# Nanobody design against a Leptospiraceae anti-sigma factor antagonist

Target, the anti-sigma factor antagonist: MVIRETSSNQVVVITIEGEVDLYNAKELKDILDDKMRKHQYEIVVNLEKVPFMDSSGIGTLVTAMYKLKKYHGNLKVCSVHGSVAKVFKMTGMESHLEVFDTEEMAVQSLISERNSHSD

Starting nanobody, numbered sequentially along the chain: QVQLQESGGGLVQAGGSLRLSCAASGRTDSISVVGWFRQAPGKEREFVAAISRLFDSTKYVDSVKGRFTISRDNSKNTVYLEMNSLKPEDTAVYYCGAVPGTFNLNLRPSDIDYWGQGTQVTVSS

Folding the sequences together gives this model.
């Protein structure tokens, strides 16, 4: 599992390449916790290059999303496909996480949520 | 661009059944969620049901649960609303709407990017 990070307009984009499972979901959790510690509360996770993710990987994302909401942030996911989409459905987690077709749409959604609180 | 065409509306007696179709054309691969809405005379357009392309997850307004079933046929780019046990209060113009880019099923009319022209459903006692 390779994790890359980019940042634009205070939104952190975490791009994952490779499988996410029980053995490496902890690494993903530690990266997400580090973003919260650094006051980076608006996160997009890009799953385009993830051919497989088990329930521990998805659970890590959901847990981080709820933690970020406590800081008035959020976590959104993009580019879910193949077997990962089936695991989302089987676990029911598609009702908890906002999923977008593209990274750009997910990033723009976070920016829109931020701006709706600025009045 | 996406174009939506509803069909299958008509006049039916209370307790009867209808099947509405929403045929999509154009850039149909961009559609993430299709929803059915309805509008009775003098009322606002209201949510009825929705289905996601990616997850095949469904959502229904409480008043139609157990009576209506939303489904889709990927080979025909068509979403269906099977309506059973119809009541006079189901009388409305039924619209299908499409949303690109997000798979959220909590849809309001303002969330819809593409609308069909509507099909009339009239339920008589």
């Amino acid at each position: 599992m390779v994790i890359r990070e980019t940042s634009s307009n205070q939104v952190v984009v975490i791009t994952i390449e490779g499988e996410v499972d029980l053995y490496n979901a902890k690494e993903l959790k530690d990266i997400l916790d580090d973003k919260m510690r650094k006051h980076q509360y608006e996160i997009v996770v890009n799953l385009e290059k993830v051919p497989f993710m088990d329930s521990s990987g998805i659970g890590t994302l959901v847990t981080a999303m709820y933690k970020l909401k406590k800081y008035h942030g959020n976590l959104k996911v993009c580019s879910v496909h193949g077997s990962v989409a089936k695991v989302f459905k089987m676990t029911g987690m598609e009702s908890h996480l906002e999923v977008f077709d593209t990274e750009e749409m997910a990033v723009q959604s976070l920016i829109s949520e931020r701006n709706s609180h600025s009045d | 661009q996406v174009q939506l065409q509803e069909s299958g509306g008509g006049l039916v007696q209370a307790g009867g059944s209808l099947r509405l179709s929403c045929a999509a054309s154009g850039r149909t691969d961009s559609i993430s969620v299709v929803g059915w809405f309805r509008q009775a005379p003098g009322k606002e357009r209201e949510f009825v049901a929705a289905i996601s392309r990616l997850f095949d997850s469904t959502k229904y307004v409480d008043s139609v649960k157990g009576r209506f079933t939303i489904s889709r046929d990927n080979s025909k780019n068509t979403v269906y609303l099977e309506m059973n046990s119809l009541k006079p209060e189901d009388t409305a113009v039924y619209y299908c709407g499409a949303v690109p880019g997000t798979f959220n099923l909590n849809l309001r009319p303002s969330d819809i990017d593409y609308w069909g022209q509507g099909t009339q459903v009239t339920v008589s006692s």

All structures and binding effects here are computed predictions, not measurements.

## 1. F55L and F103I

Problem: The starting nanobody is the first parent. What do F55L in CDR2 and F103I in CDR3 do together?

Solution: The pair is predicted to weaken binding. Both replace aromatic rings with aliphatic side chains, but neither design docks reliably, so contacts cannot explain the loss.

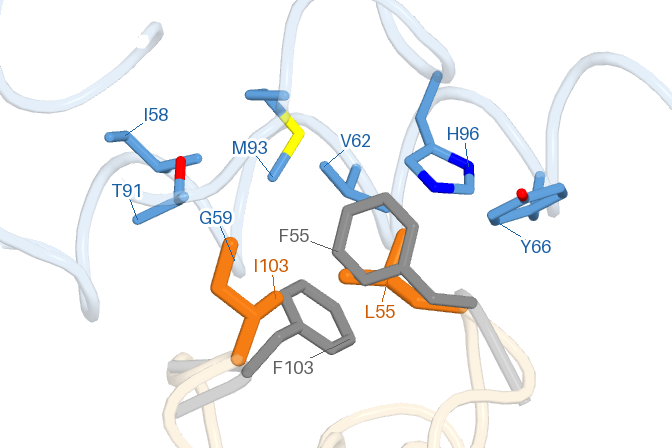
F55L and F103I near target Val62, Tyr66 and Met93, with the parent overlaid on the new pose (old side chains gray, new orange, target residues blue). Throughout, dashed lines are the polar contacts of just the one model drawn; the text counts only contacts that most of the models share.

## 2. F55I

Problem: How does F55I alone compare with the starting nanobody?

Solution: Predicted affinity decreases. The pose remains uncertain, so a preference for phenylalanine over branched isoleucine has no structural explanation here.

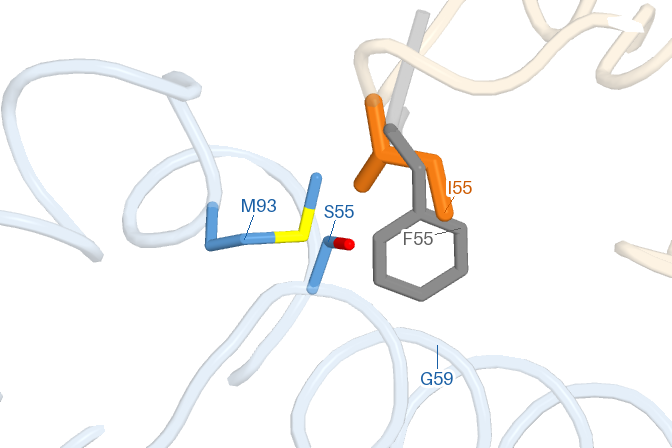
F55I near target Ser55, Gly59 and Met93, with the parent overlaid on the new pose.

## 3. F103Y

Problem: What follows from adding a hydroxyl to the CDR3 ring with F103Y?

Solution: This is expected to enhance affinity, and the design becomes the parent. A credible pose emerges: binder Tyr103 makes a backbone-to-backbone hydrogen bond with target Val99, rests against Val99 and Asp101, and hydrogen-bonds to Asp101. Tyrosine probably suits this loop by combining ring packing with a donor for the carboxylate.

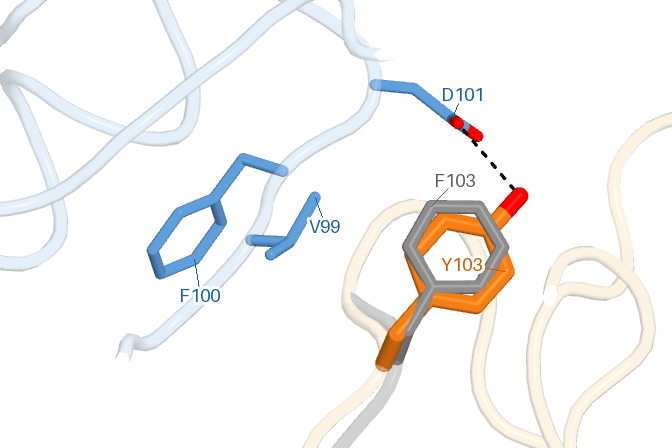
F103Y beside target Val99, Phe100 and Asp101.

## 4. S32A and S57R

Problem: How does the parent respond to S32A in CDR1 with S57R in CDR2?

Solution: The result is a large predicted loss. In the parent, Ser32 hydrogen-bonds to target Asp101, while Ser57 hydrogen-bonds to target Lys89 and Glu94 and nestles against the latter. The new design has no dependable pose. Alanine lacks the hydroxyl, and arginine may crowd or repel Lys89, but their effects cannot be separated.

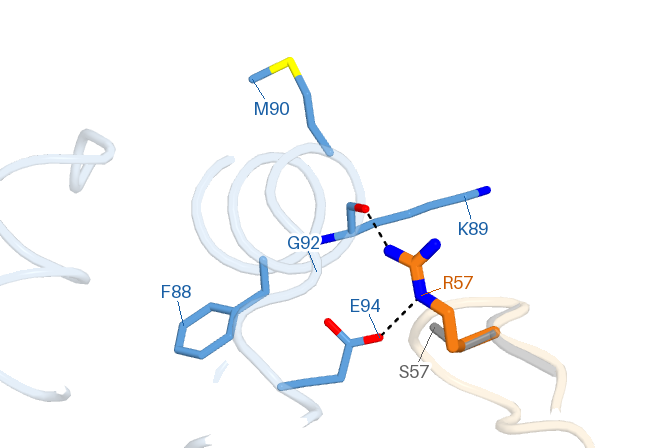
S57R near target Phe88, Lys89 and Glu94.

## 5. P100Y

Problem: What is the effect of P100Y in CDR3?

Solution: Predicted affinity is essentially unchanged, and the parent stays. Proline and tyrosine both only graze target Met105, suggesting that the larger ring finds little to grip.

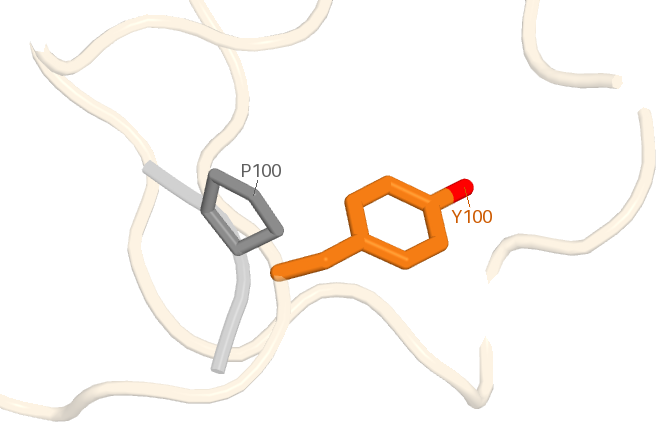
P100Y, with no target residue close enough to be drawn.

## 6. T102R

Problem: What happens when T102R puts a long, positive side chain in CDR3?

Solution: It is predicted to strengthen binding greatly, making this the new parent. Arginine lies against target Phe100, as threonine did, and binder Ser32 loses its hydrogen bond to target Asp101. These contacts do not explain the gain, though arginine's charge may suit a loop containing Glu98 and Asp101.

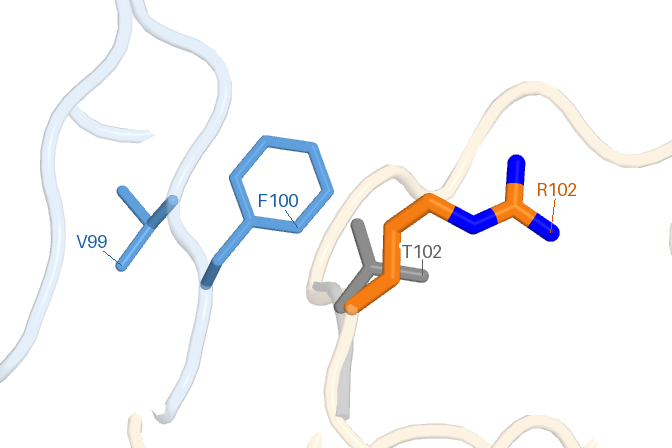
T102R beside target Val99 and Phe100.

## 7. P100V and I112Y

Problem: How do the CDR3 substitutions P100V and I112Y fare together?

Solution: Predicted affinity increases, and both are carried forward. Binder Val100 only brushes target Met105, like the proline before it, and neither residue at 112 touches the target consistently. An effect on loop shape is possible, but neither substitution can be credited individually.

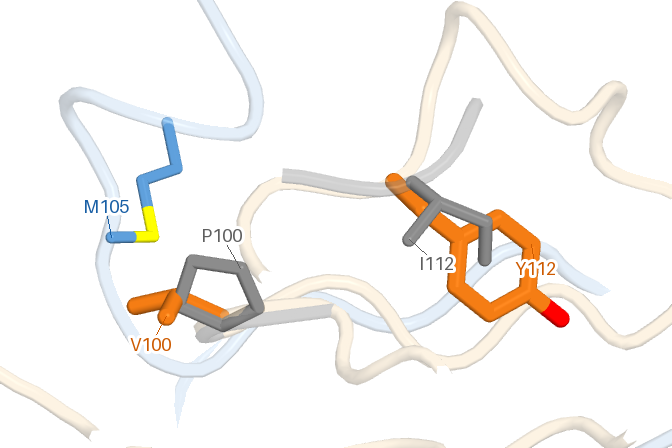
P100V and I112Y, with target Met105.

## 8. G101F

Problem: What does G101F do by adding a side chain in CDR3?

Solution: It is expected to reduce affinity sharply. Binder Phe101 keeps glycine's main-chain hydrogen bond with target Asp101 and adds packing against Asp101 and Met105. The added contact does not account for the loss; the loop may need glycine's small size or backbone freedom.

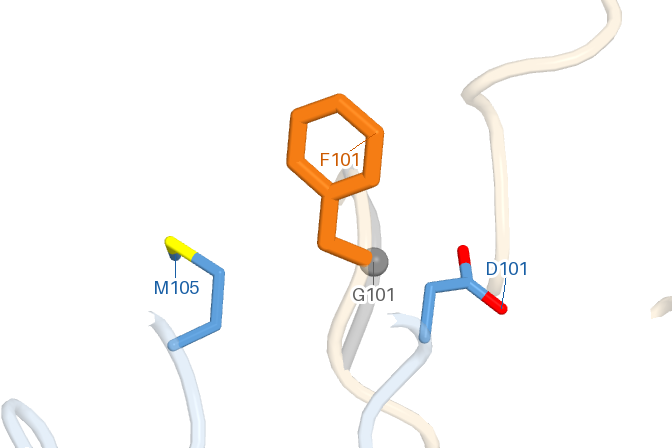
G101F beside target Asp101 and Met105.

## 9. L54R

Problem: How does the CDR2 substitution L54R affect the parent?

Solution: Predicted affinity falls steeply. The parent's Leu54 sits against target Val80 and Ala85, whereas the arginine design cannot be placed with confidence. This nonpolar patch probably accommodates a charged group poorly.

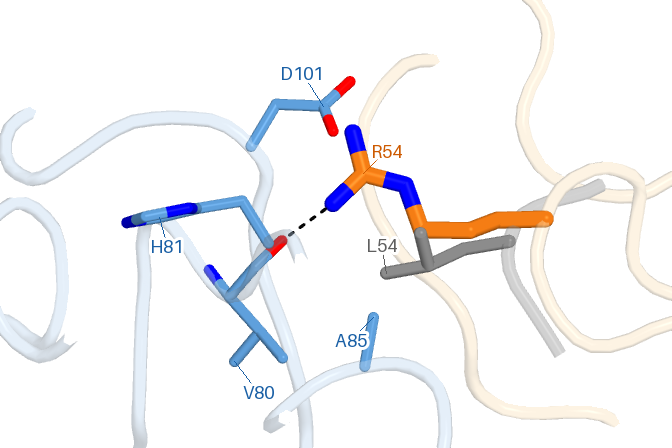
L54R near target Val80, His81 and Ala85.

## 10. Y103R

Problem: What comes of exchanging ring for charge with Y103R in CDR3?

Solution: A large predicted loss follows. Tyrosine's packing and hydrogen bonds with target Val99 and Asp101 give way to an uncertain pose. Arginine could in principle pair with aspartate, but apparently cannot replace the hydroxyl-bearing ring.

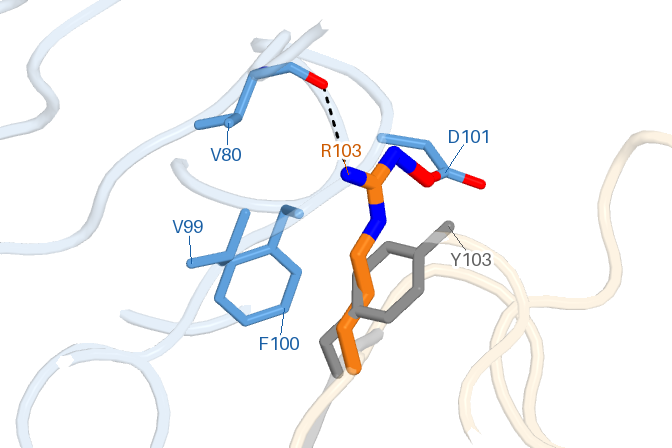
Y103R near target Val99, Phe100 and Asp101.

## 11. L54Q

Problem: What does neutral, polar L54Q do in CDR2?

Solution: It is predicted to weaken binding substantially. Glutamine still meets target Ala85, but trades leucine's packing on Val80 for a hydrogen bond to that residue's backbone. Together with L54R, this suggests that hydrophobic contact matters more here than polar bonding.

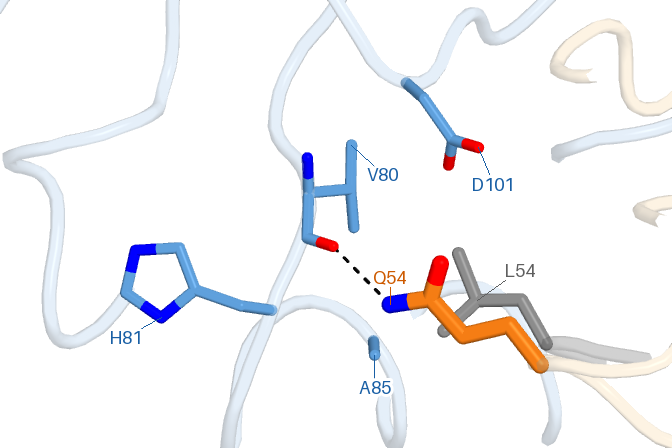
L54Q near target Val80, His81 and Ala85.

## 12. G101N and R102D

Problem: What is the combined effect of G101N and R102D in CDR3?

Solution: The pair is expected to reduce affinity greatly, and leaves no reliable pose. In this parent, Gly101 bonds to the backbone of target Asp101. Binder Arg102 lies against target Phe100 and forms a salt bridge with Glu98, despite the like-charged Lys76 nearby. Aspartate could repel Glu98, but losing glycine may be just as costly.

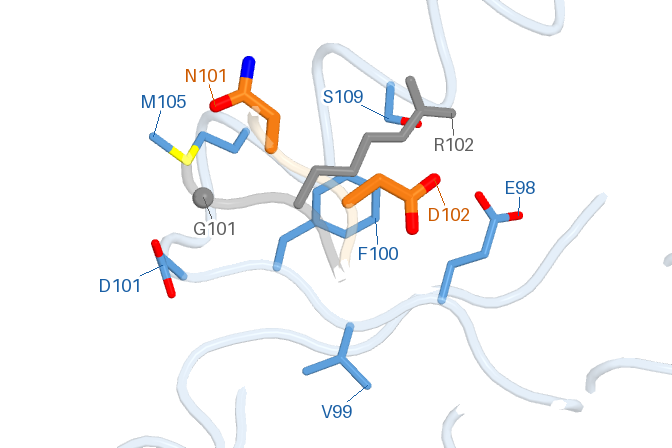
G101N and R102D near target Glu98, Phe100 and Asp101.

## 13. F55W and G101L

Problem: How does the parent take F55W in CDR2 with G101L in CDR3?

Solution: Predicted affinity decreases sharply, and the docking becomes uncertain. The parent's Phe55 fits against target Ala85, Phe88, Glu94 and Val99, while its Gly101 pairs with the target backbone. Added bulk could disturb either site, so tryptophan's own effect is unknown.

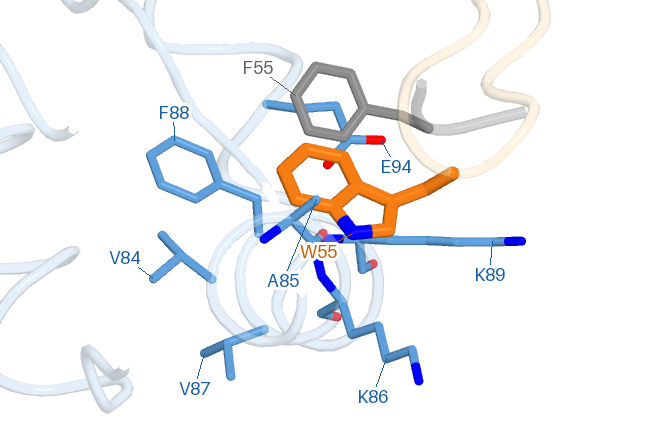
F55W overlaid on the parent's pose, near target Ala85, Phe88 and Glu94.

## 14. G101P

Problem: What results from stiffening CDR3 with G101P?

Solution: The predicted loss is large, and no trustworthy pose remains. Proline restricts the backbone and lacks an amide hydrogen, which could disrupt the pairing glycine makes with target Asp101. Since phenylalanine keeps that bond and also fares badly, glycine's flexibility or size probably matters too.

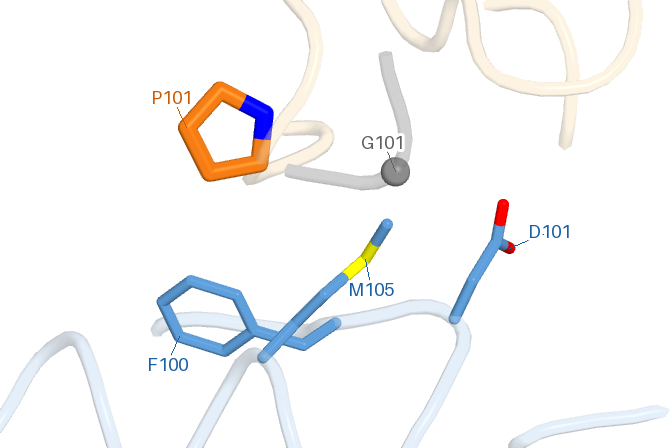
G101P near target Phe100, Asp101 and Met105.

## 15. F55H

Problem: How does a different ring in CDR2, F55H, compare?

Solution: It is predicted to weaken binding markedly, leaving the pose unresolved. Histidine is smaller and more polar than phenylalanine, and is probably a poorer match for the mostly nonpolar surface of target Ala85, Phe88 and Val99.

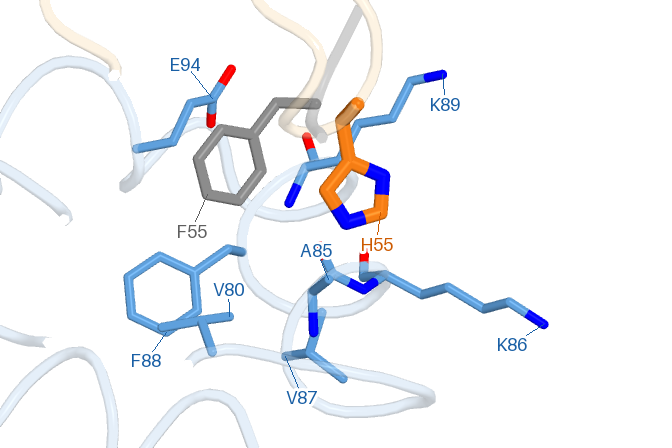
F55H overlaid on the parent's pose, near target Ala85, Phe88 and Glu94.

## 16. D56P

Problem: What does D56P do in CDR2?

Solution: Predicted affinity drops heavily. Binder Asp56 makes only glancing contact with target Lys89, while Pro56 hydrogen-bonds to it through the backbone. That contact does not explain the loss. Proline may distort the loop carrying Leu54 and Phe55, or aspartate's charge may be useful near the lysine.

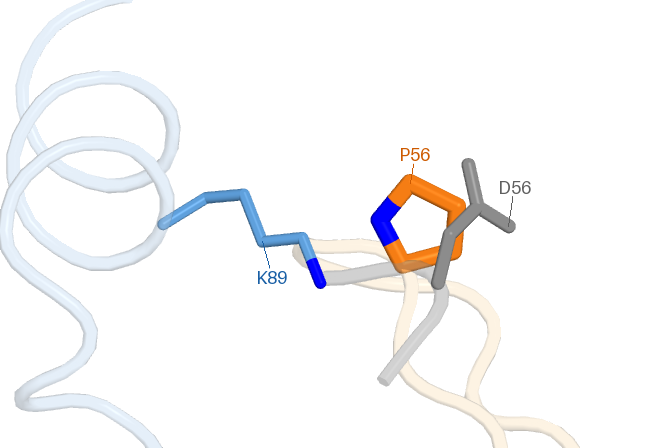
D56P beside target Lys89.

## 17. Y103G

Problem: What follows from removing a CDR3 side chain with Y103G?

Solution: This is expected to reduce affinity severely, and the design no longer docks convincingly. Glycine could still pair with the backbone of target Val99, but offers neither ring nor hydroxyl. Tyrosine's side-chain contacts with Val99 and Asp101 therefore appear important.

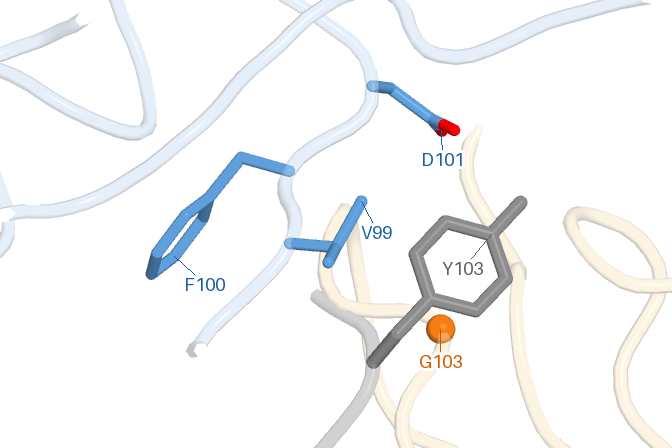
Y103G near target Val99, Phe100 and Asp101.

## 18. R102G

Problem: What follows from removing a CDR3 side chain with R102G?

Solution: The outcome is a predicted loss, so the parent stays. Glycine only skims target Val99 and Phe100, giving up arginine's packing on Phe100 and its salt bridge with Glu98. Those contacts probably contribute, although the design still docks without them.

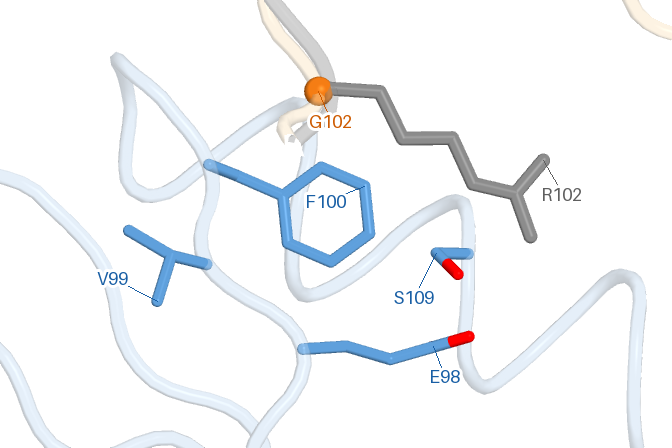
R102G near target Glu98, Val99 and Phe100.

## What the predictions favor

The best design is design 7, which carries P100V, T102R, F103Y and I112Y. It has a confidently modeled interface and far higher predicted affinity than the start.

Final nanobody: QVQLQESGGGLVQAGGSLRLSCAASGRTDSISVVGWFRQAPGKEREFVAAISRLFDSTKYVDSVKGRFTISRDNSKNTVYLEMNSLKPEDTAVYYCGAVVGRYNLNLRPSDYDYWGQGTQVTVSS

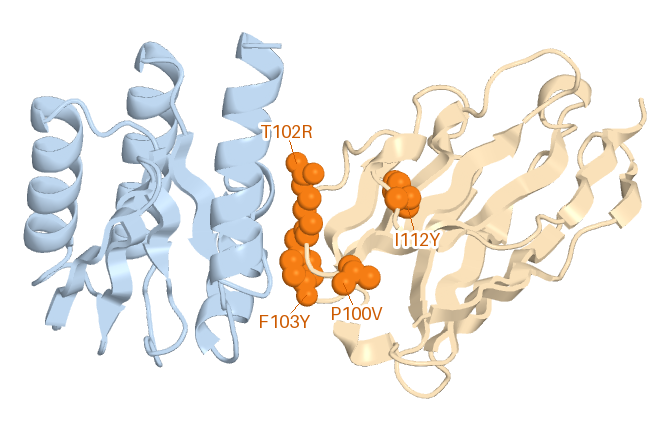
The final complex, with the target pale blue, the binder pale orange and side chains that differ from the start as orange spheres.

Along the target loop from Glu98 to Asp101, the predictions favor a CDR3 that pairs backbone to backbone. This calls for glycine at binder position 101, arginine at 102 to reach Glu98 and cover Phe100, and tyrosine at 103 to pack on Val99 and hydrogen-bond to Asp101. Binder Asn104 also rests against Glu98, but is untested. Binder Val100 and Tyr112 are favored as a pair, with little direct contact.

At the patch formed by target Val80, Ala85, Phe88 and Val99, the predictions favor hydrophobic CDR2 side chains: leucine at 54 and phenylalanine at 55. Binder Ser57 adds a hydrogen bond to target Glu94, though it is never varied alone.

The binder changes to avoid, on these predictions, are polar or charged residues at 54, isoleucine or histidine at 55, proline at 56, replacement of Gly101, and loss of the Arg102 or Tyr103 side chain.